The target is a DUF47 domain-containing protein from the Terrabacteria group, and the chain shown may be only one domain of it. DUF marks a family first catalogued as a domain of unknown function.

Target sequence: MPPLWRVARPSAATVPAGMRFRLVPTDDRFFDLFAQSAANVAEAARRLRDRVTAPTDADARHDRVRECERTGDELTHEILTRLNSTFVTPFDREDIHALAEELDDVVDDMLEVSLRMQLLSVSEPLHELGEQADLLVQMADETVGLVDRLESMKGVQPYLERIDRLESEGDAVYRRTVARLFSGEFEALDVLRWKDIVEAMEAALNTIEDISNVVEAIVLKHA

The binder is a 92-residue minibinder that meets the target mainly through two helices.

Starting binder sequence: MDEELIAFAFEFQEAIRRIPRRYRELREMLRYGFYRIFEALEQGDREEARRLARELINELRRVISSPSAAEEEKRYAQTFLRKMQELQELLR

Modelled complex:
Amino acid sequence: MPPLWRVARPSAATVPAGMRFRLVPTDDRFFDLFAQSAANVAEAARRLRDRVTAPTDADARHDRVRECERTGDELTHEILTRLNSTFVTPFDREDIHALAEELDDVVDDMLEVSLRMQLLSVSEPLHELGEQADLLVQMADETVGLVDRLESMKGVQPYLERIDRLESEGDAVYRRTVARLFSGEFEALDVLRWKDIVEAMEAALNTIEDISNVVEAIVLKHA
Amino acid sequence: MDEELIAFAFEFQEAIRRIPRRYRELREMLRYGFYRIFEALEQGDREEARRLARELINELRRVISSPSAAEEEKRYAQTFLRKMQELQELLR
């Protein structure tokens, strides 16, 4: 159970000696909010994978992704509101803002994929979208672990390396997919549809990598 | 569909991508209208495509005249209104 000084700001007259060092609000709230946002990103990624791979219930699966977007928006609002009202922050205010924005952006990117699929009317599935979705889930799970390391600022390198490798795999899938779309195998409107969707998924993968770059920069500043 | 319509479609899609994220509703409106129009053209229903083009033009005019829309958002809507007028000519 955390000591009471971590959850309150009592007057100095009533504070045990040890609690006087902790009268300033702790930064646990920011790290907790970032952990919640990263978990929401991972949940959104799984719901998006369900959306892109399932043959049925497109509207219901879309709504499940949108729920994560609403949750992410609320978490981002809370982080930024707290930032405006907090005098002492655990790391640079610009970095807190950037991390919150990137975490919000990736869920928006995931919702965008689902929105574009709602407009989709194609005769057959594109298996590469499932490959991208699997990579997205893996990168999102690594992001949870990475964000969990942010408070200590230690042990981030394995997560950064795995995210980098996964992004490289995603880039390869994306390039191969675009090449196949323009191979002559598809009718023009289907090329337009799939290119739009595949580009949205690639954007989501790139935004996860951007999150990792922000975390890396924060950690380097504190090295 | 003829090559001129196909080229228009790819250009339109790329132009939507350039709209900033903060104008998601405008992006969604344009994407929805675009795919409905081009689905109608794929099905050979040129009259439905013309009707859907007019509908999207009307939506763009509502954005342009909205007191609550950002000035930058209105500039994007005006750009797409011009693109839709080009499409109307291609559909004649």

The site on the target is almost entirely helical and chemically mixed. At one end lies an acidic patch: Glu69, Asp105, Asp108, Asp109 and Glu112. Through the middle runs a greasy surface that includes Leu115, Leu119, Phe182, Ala188, Leu189, Val191 and Leu192. Threaded among these are basic residues (Arg116, Arg193, Lys195) and two more acids, Asp196 and Glu199.

In the starting design, binder helix 1 offers Ile6, Phe10 and Gln13 to the greasy surface. Arg21, in a loop, and Arg24, on helix 2, face the acidic patch. Further along helix 2, Arg31, Tyr35, Phe38 and Glu42 cover the rest. Structures and outcomes alike are computed, not measured: each verdict on binding comes from scoring the interface of a predicted structure. Each trial is compared with the parent, meaning the best design so far.

Trial 1: Glu39Arg and Glu42Arg

Both mutations fall late in binder helix 2. In the parent, Glu39 makes only slight contact with the target's Leu119, Ser121 and Arg193. Glu42 does more: it lies against Leu189 and forms a salt bridge with Arg193, although Asp190, of like charge, is close by.

Honestly, the double mutant looks like a large step backward in the prediction, so the parent stays. The model gives no reliable placement for the new side chains, so their contacts cannot be read. A likely reason is charge: two arginines replace two acids near the target's own Arg193.

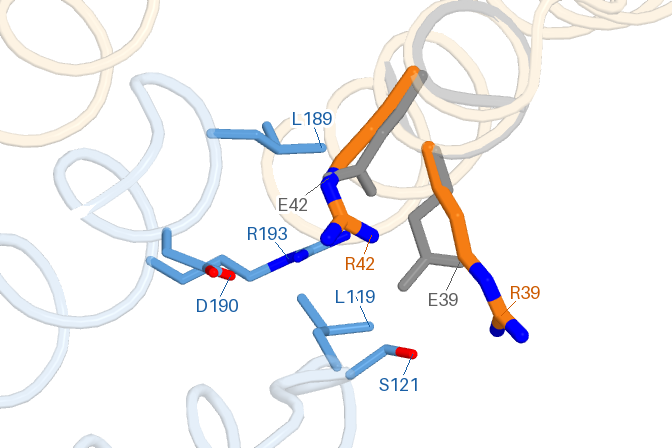
Binder mutations Glu39Arg and Glu42Arg near target residues Leu189, Asp190 and Arg193, with the old side chains gray, the new ones orange and the target blue, the variant being laid onto the earlier design's pose. Throughout, dashed lines are the polar contacts of just the one model drawn; the text counts only contacts that most of the models share.

Trial 2: Glu39Gln

This mutation takes position 39 alone, replacing the acid with a neutral side chain of similar size. The parent's Glu39 still has only its slight contacts with Leu119, Ser121 and Arg193.

If the binder undergoes Glu39Gln, its complex with the target is predicted to form about as readily, and the parent is kept. Gln39 retains a faint contact with Arg193 alone. Since the original residue touches so little here, there is probably little to lose.

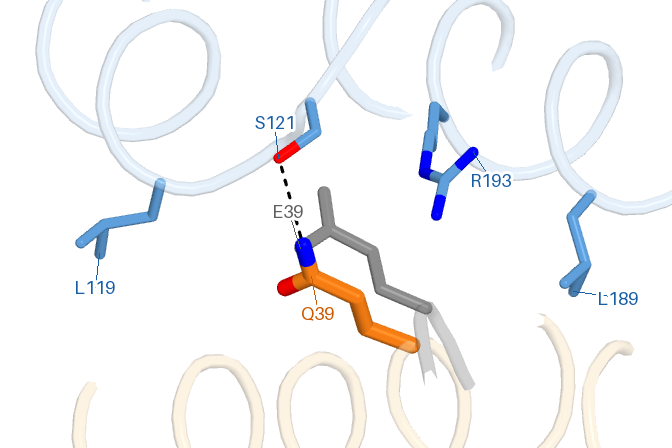
The Glu39Gln mutation, with target residues Leu119, Ser121, Leu189 and Arg193.

Trial 3: Phe10Leu and Glu42Ala

Phe10, on helix 1, packs against the target's Phe182, Val191 and Leu192. Glu42 contacts Leu189 and pairs with Arg193. Both mutations shorten the side chain, and the second also removes a charge.

In this model, the pair appears to leave the binder worse at binding the target, and the parent stands. Leu10 still meets Phe182 and Leu192 and now reaches Lys195, but not Val191. Ala42 keeps Leu189 and gives up the salt bridge. Elsewhere, Tyr35 loses its hydrogen bond to the backbone of Leu192, while Arg17 gains contact with Glu199. Lost aromatic surface and lost charge pairing may both contribute; the trial cannot separate them.

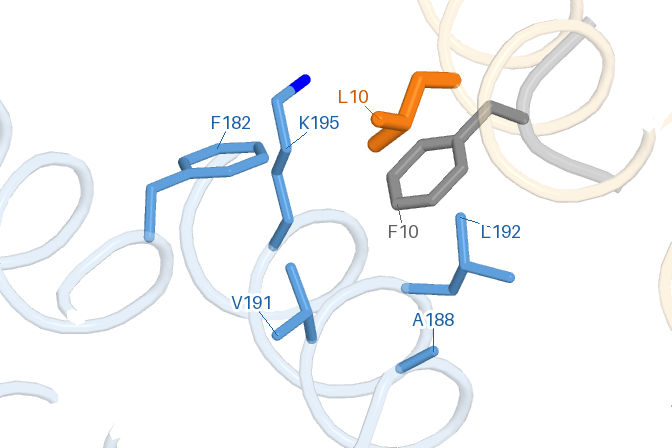
The Phe10Leu mutation, with target residues Phe182, Ala188, Val191, Leu192 and Lys195.

Trial 4: Ile6Phe

Ile6 sits near the start of helix 1, where it packs against the target's Ala188. Phenylalanine is also greasy, but larger and aromatic.

The Ile6Phe form of the binder is predicted to grip the target more tightly, and it becomes the new parent. Phe6 covers Ala188 and also reaches Leu192. Around it, Met1 gains contact with Ala188, Phe10 with Lys195 and Arg17 with Glu199. The probable reason is simple: a bigger nonpolar side chain buries more of a nonpolar surface.

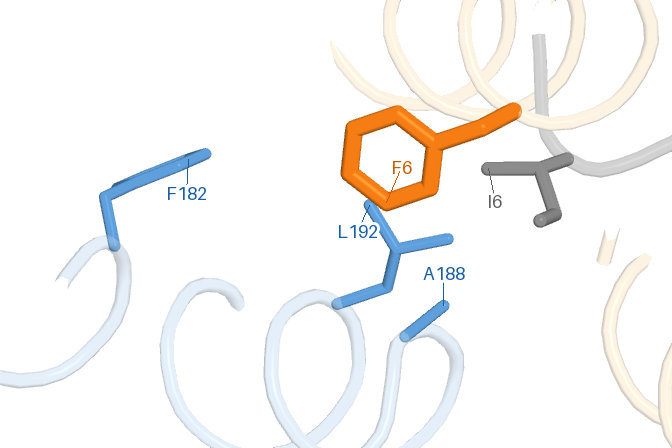
The Ile6Phe mutation, with target residues Phe182, Ala188 and Leu192.

Trial 5: Arg17Tyr and Phe38Val

In the new parent, Arg17 on helix 1 forms a salt bridge with the target's Glu199, with Lys195, of like charge, nearby. Phe38 on helix 2 has a light contact with Leu189.

Set against the parent, this double mutant is predicted to be the worse binder, and it is not carried forward. That is not obvious from the new contacts. Tyr17 hydrogen-bonds to Arg116 and Asp196, including the backbone of Asp196, and rests on Glu199, while Val38 packs against Leu189. The visible losses are a Met1 contact with Ala188 and a Tyr35 contact with Arg193, which hardly settle the matter.

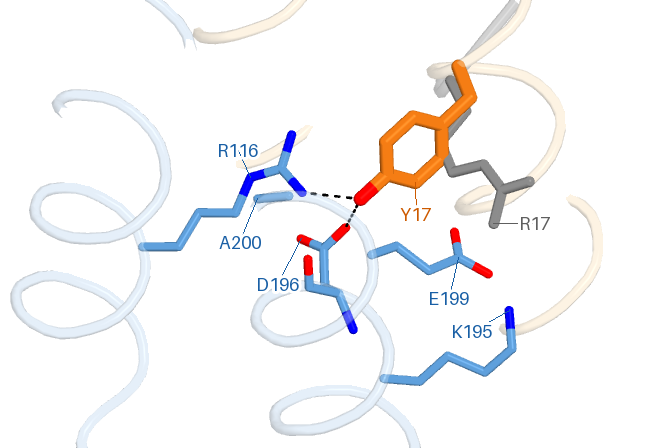
The Arg17Tyr mutation, with target residues Arg116, Lys195, Asp196, Glu199 and Ala200.

Trial 6: Gln13Leu and Tyr32Arg

Gln13, on helix 1, hydrogen-bonds to the backbone of the target's Leu192 and contacts both Leu192 and Asp196. Tyr32, on helix 2, packs on Leu119. One mutation swaps a polar side chain for a greasy one; the other swaps an aromatic for a positive charge.

Honestly, the double mutant looks like an improvement in the prediction, and it becomes the parent. Leu13 stays against Leu192 without the hydrogen bond, and Arg32 still covers Leu119. Glu28 also no longer sits close to the like-charged Glu112. Leucine's match to a greasy neighbor may help, but the two mutations are not tested apart.

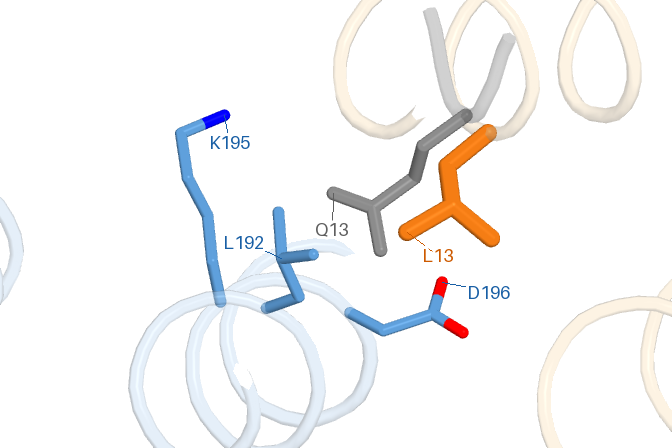
The Gln13Leu mutation, with target residues Leu192, Lys195 and Asp196.

Trial 7: Phe10Tyr, Arg31Asn, Tyr35Asp and Glu39Trp

Four mutations arrive together. In the parent, Phe10 packs on Phe182, Leu192 and Lys195. Arg31 bridges Glu112 and Asp196 while lying along Arg116 and Leu119. Tyr35 contacts Leu120, Leu189 and Arg193 and hydrogen-bonds to Asp196 and to the backbone of Leu192. Glu39 now pairs with Arg193.

If the binder undergoes all four, its complex with the target is predicted to form far less readily, so the parent is retained. No dependable placement emerges for the new residues. One likely factor is charge: the set removes the positive Arg31 and puts a negative Asp35 near Asp196. How the blame divides is unknown.

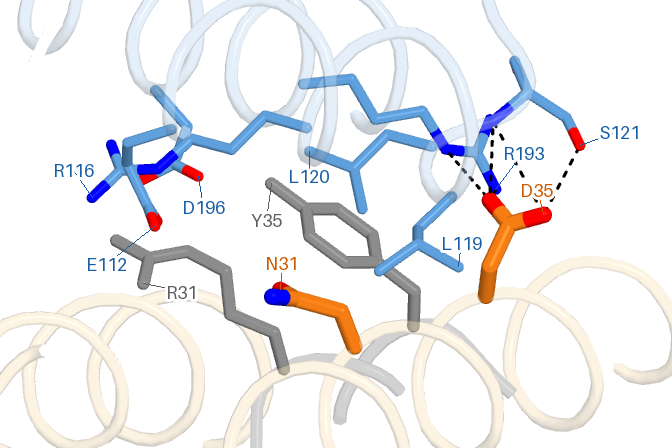
The Arg31Asn and Tyr35Asp mutations, with target residues including Glu112, Arg116, Leu119, Arg193 and Asp196.

Trial 8: Arg31His

Here position 31 changes alone. The parent's Arg31 holds salt bridges to both Glu112 and Asp196 and packs on Arg116 and Leu119, despite the like charge of Arg116.

In this model, Arg31His appears to leave the binder worse at binding the target, and the parent remains. His31 hydrogen-bonds to Arg116 and Asp196 and still packs on Arg116, but both salt bridges and the Leu119 contact are gone. Phe38 also lets go of Leu189. Histidine is smaller and usually uncharged, so it probably cannot replace arginine's double pairing.

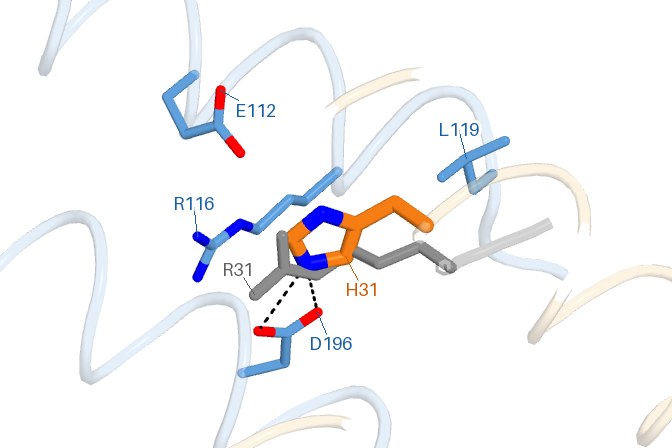
The Arg31His mutation, with target residues Glu112, Arg116, Leu119 and Asp196.

Trial 9: Arg17Ser and Arg31Leu

Arg17 pairs with the target's Glu199, and Arg31 has the same bridges and packing as before. Both mutations remove a positive charge.

The double-mutant form of the binder is predicted to grip the target less tightly, and it is set aside. Ser17 only grazes Arg116. Leu31 keeps the packing on Arg116 and Leu119 but neither salt bridge. There is some compensation, as Arg27 pairs with Glu112 and Arg21 contacts Asp108. The likely lesson is that greasy contact alone does not make up for the missing charges, though the two sites are not separated.

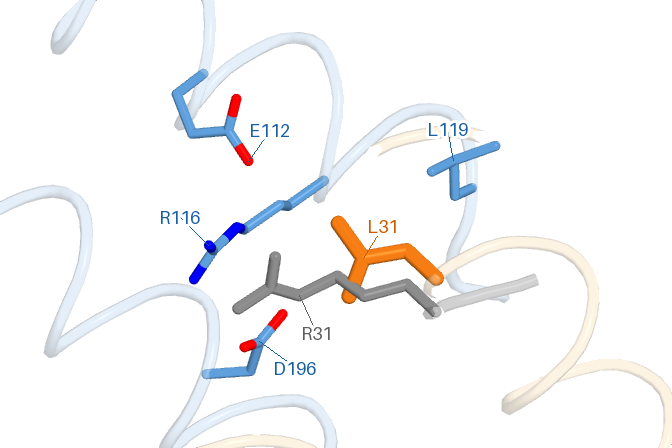
The Arg31Leu mutation, with target residues Glu112, Arg116, Leu119 and Asp196.

Trial 10: Phe6Ser

The mutation returns to position 6, where the parent's Phe6 packs on Phe182, Ala188 and Leu192. Serine is small and polar.

Compared with its parent, the Phe6Ser mutant is predicted to be a far worse binder, and the parent keeps its place. Ser6 has no lasting contact with the target. The loss spreads: Met1 comes away from Ala188 and Leu189, and Phe10 from Lys195. A small polar residue probably leaves this greasy patch uncovered.

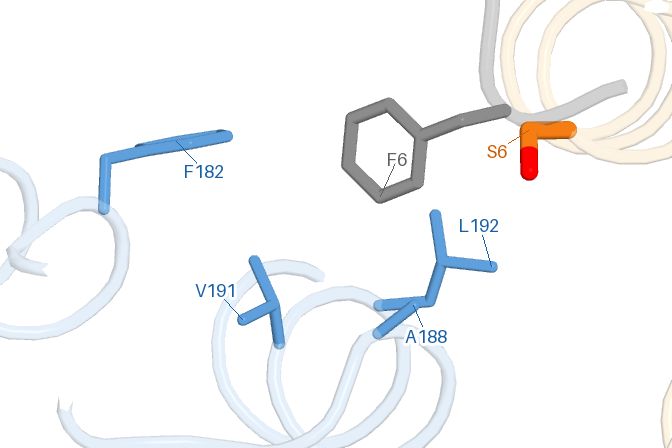
The Phe6Ser mutation, with target residues Phe182, Ala188, Val191 and Leu192.

Trial 11: Arg24Asn

Arg24, on helix 2, forms a salt bridge with Asp108 in the target's acidic patch. Asparagine is shorter and neutral.

Honestly, the Arg24Asn mutant looks like a wash in the prediction, and the parent is unchanged. Asn24 makes no steady contact, so a salt bridge vanishes at no clear cost. The contacts do not explain why; perhaps this charge pair adds little overall.

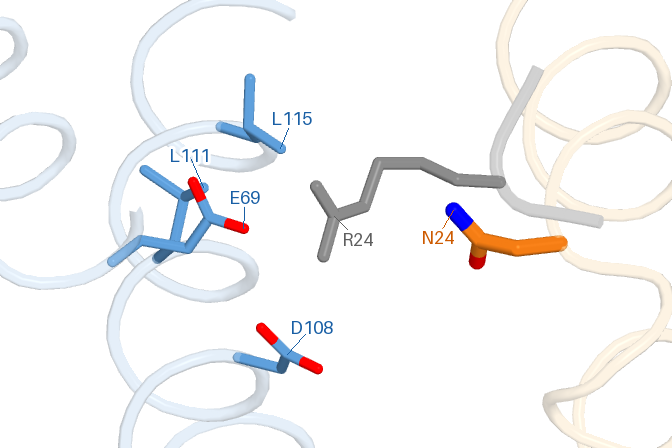
The Arg24Asn mutation, with target residues Glu69, Asp108, Leu111 and Leu115.

Trial 12: Met1Phe and Arg31Tyr

Met1, in the loop before helix 1, packs on the target's Ala188 and Leu189. Arg31 again bridges Glu112 and Asp196 and packs on Arg116 and Leu119.

If the binder undergoes both mutations, its complex is predicted to form far less readily, and the parent holds. Phe1 keeps only Ala188. Tyr31 hydrogen-bonds to Arg116 and Asp196 and packs on Arg116, without the salt bridges. Arg27 picks up Glu112, but Arg21 loses its contacts with Asp105, Phe38 loses Leu189, and Arg17 ends up near the like-charged Arg116. The loss of charge at position 31 is a plausible contributor, with Met1Phe's share unknown.

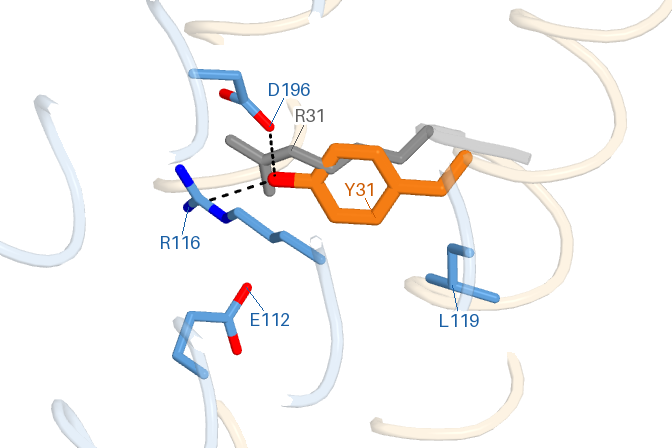
The Arg31Tyr mutation, with target residues Glu112, Arg116, Leu119 and Asp196.

Trial 13: Asp2Ser, Ala9Gly, Arg17Ser and Arg27Lys

In the parent, Asp2 has no steady contact with the target, and Ala9 only brushes Leu192. Arg17 forms its salt bridge with Glu199. Arg27 sits near Arg116, a like charge.

In this model, the four mutations together appear to leave the binder better at binding the target, and the result becomes the parent. Ser2 and Gly9 behave much as their predecessors do. Ser17 has only light contact with Arg116 and Glu199, and Lys27 touches nothing steadily. Phe6 gains contact with Val191. Less positive charge near Arg116 may help, but no single mutation can claim the gain.

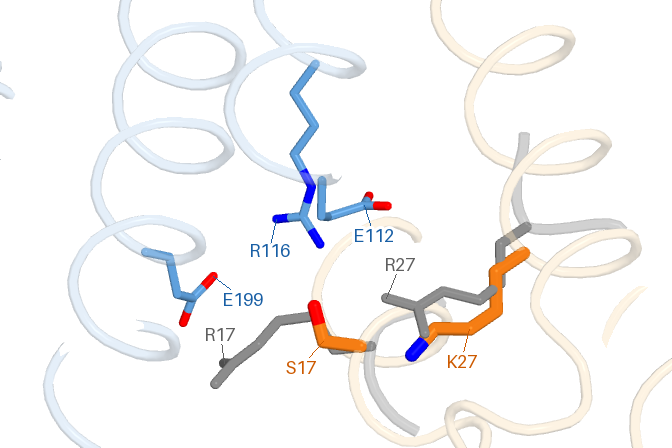
The Arg17Ser and Arg27Lys mutations, with target residues Glu112, Arg116 and Glu199.

Trial 14: Leu13Phe, Arg31Tyr, Arg32Phe and Glu42His

Leu13 now packs on the target's Asp196. Arg31 keeps both salt bridges and its packing on Arg116, Leu119 and Asp196. Arg32 covers Leu119, and Glu42 contacts Leu189 and pairs with Arg193.

The quadruple-mutant form of the binder is predicted to grip the target far less tightly, so the parent carries on. The new side chains have no trustworthy placement. The set removes the charges behind the salt bridges at positions 31 and 42, a likely but unproven cause.

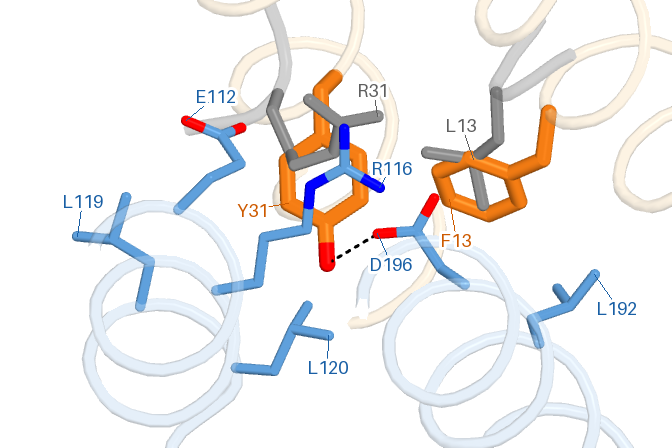
The Leu13Phe and Arg31Tyr mutations, with target residues including Glu112, Arg116, Leu119, Leu192 and Asp196.

Trial 15: Glu14Asn, Glu28Lys, Arg31Met and Arg32Gln

Glu14, on helix 1, forms a salt bridge with Lys195, with the like-charged Glu199 nearby. Glu28 barely reaches Leu115. Arg31 and Arg32 keep the contacts described in the previous trial.

Measured against the parent, this mutant is predicted to be a far worse binder, and the parent stays. Asn14 hydrogen-bonds to Lys195, Lys28 finds no steady contact, Met31 packs only on Asp196, and Gln32 makes slight contact with Leu119. The loss of Arg31's charge and much of its packing probably matters, though four mutations share the result.

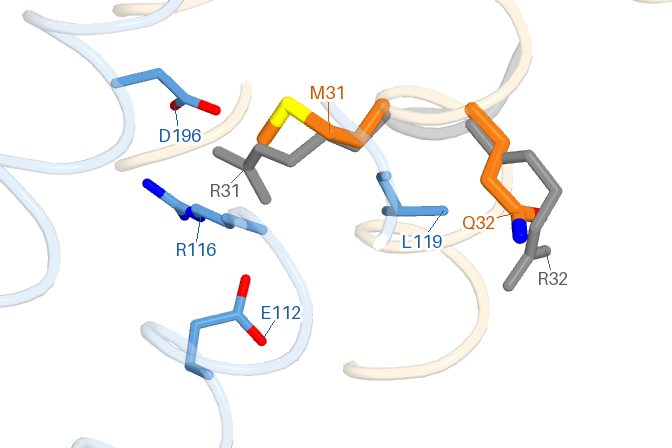
The Arg31Met and Arg32Gln mutations, with target residues Glu112, Arg116, Leu119 and Asp196.

The best design

The best design is the parent that emerges from trial 13. It carries Ile6Phe, Gln13Leu, Tyr32Arg, Asp2Ser, Ala9Gly, Arg17Ser and Arg27Lys, and it is predicted to bind far better than the starting binder.

Final binder sequence: MSEELFAFGFEFLEAISRIPRRYRELKEMLRRGFYRIFEALEQGDREEARRLARELINELRRVISSPSAAEEEKRYAQTFLRKMQELQELLR

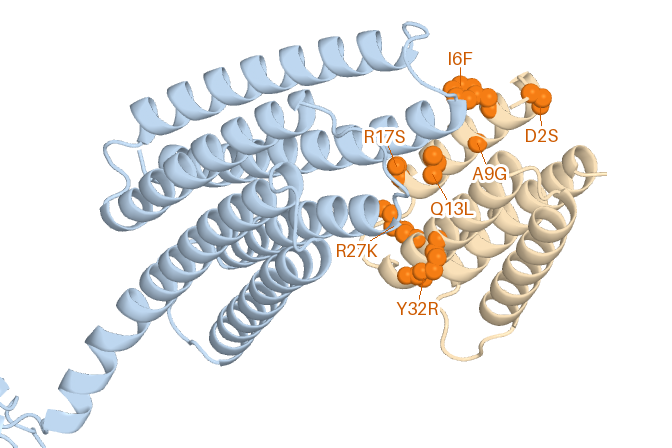
The whole final complex, with the target pale blue, the binder pale orange and the side chains that differ from the start shown as orange spheres.

What this target wants from a binder

The predictions favor a large aromatic at position 6, against Phe182, Ala188, Val191 and Leu192. This is the clearest lesson, because phenylalanine and serine are each tested there alone. Phe10 extends the same greasy contact; leucine and tyrosine there appear only in losing combinations.

They also favor arginine at position 31, between Glu112 and Asp196. Histidine alone is predicted to be worse, and asparagine, leucine, tyrosine and methionine all occur in losing sets. Hydrogen bonds or greasy packing do not seem to be enough there.

Near Arg193, an acid at position 42 looks sensible, since arginine, alanine and histidine all appear in losing sets. Position 39 tolerates glutamine in the starting design, but adding positive charge there is a risk. Leu13 and Arg32 arrive together in a gain, so their separate worth is open.

Not every salt bridge counts equally. Arg24 can be replaced by asparagine at no clear predicted cost, and Ser17 appears in both a losing and a winning set. What the predictions advise against is small polar residues on the greasy patch, loss of the charge at position 31, and extra positive charge facing Arg193.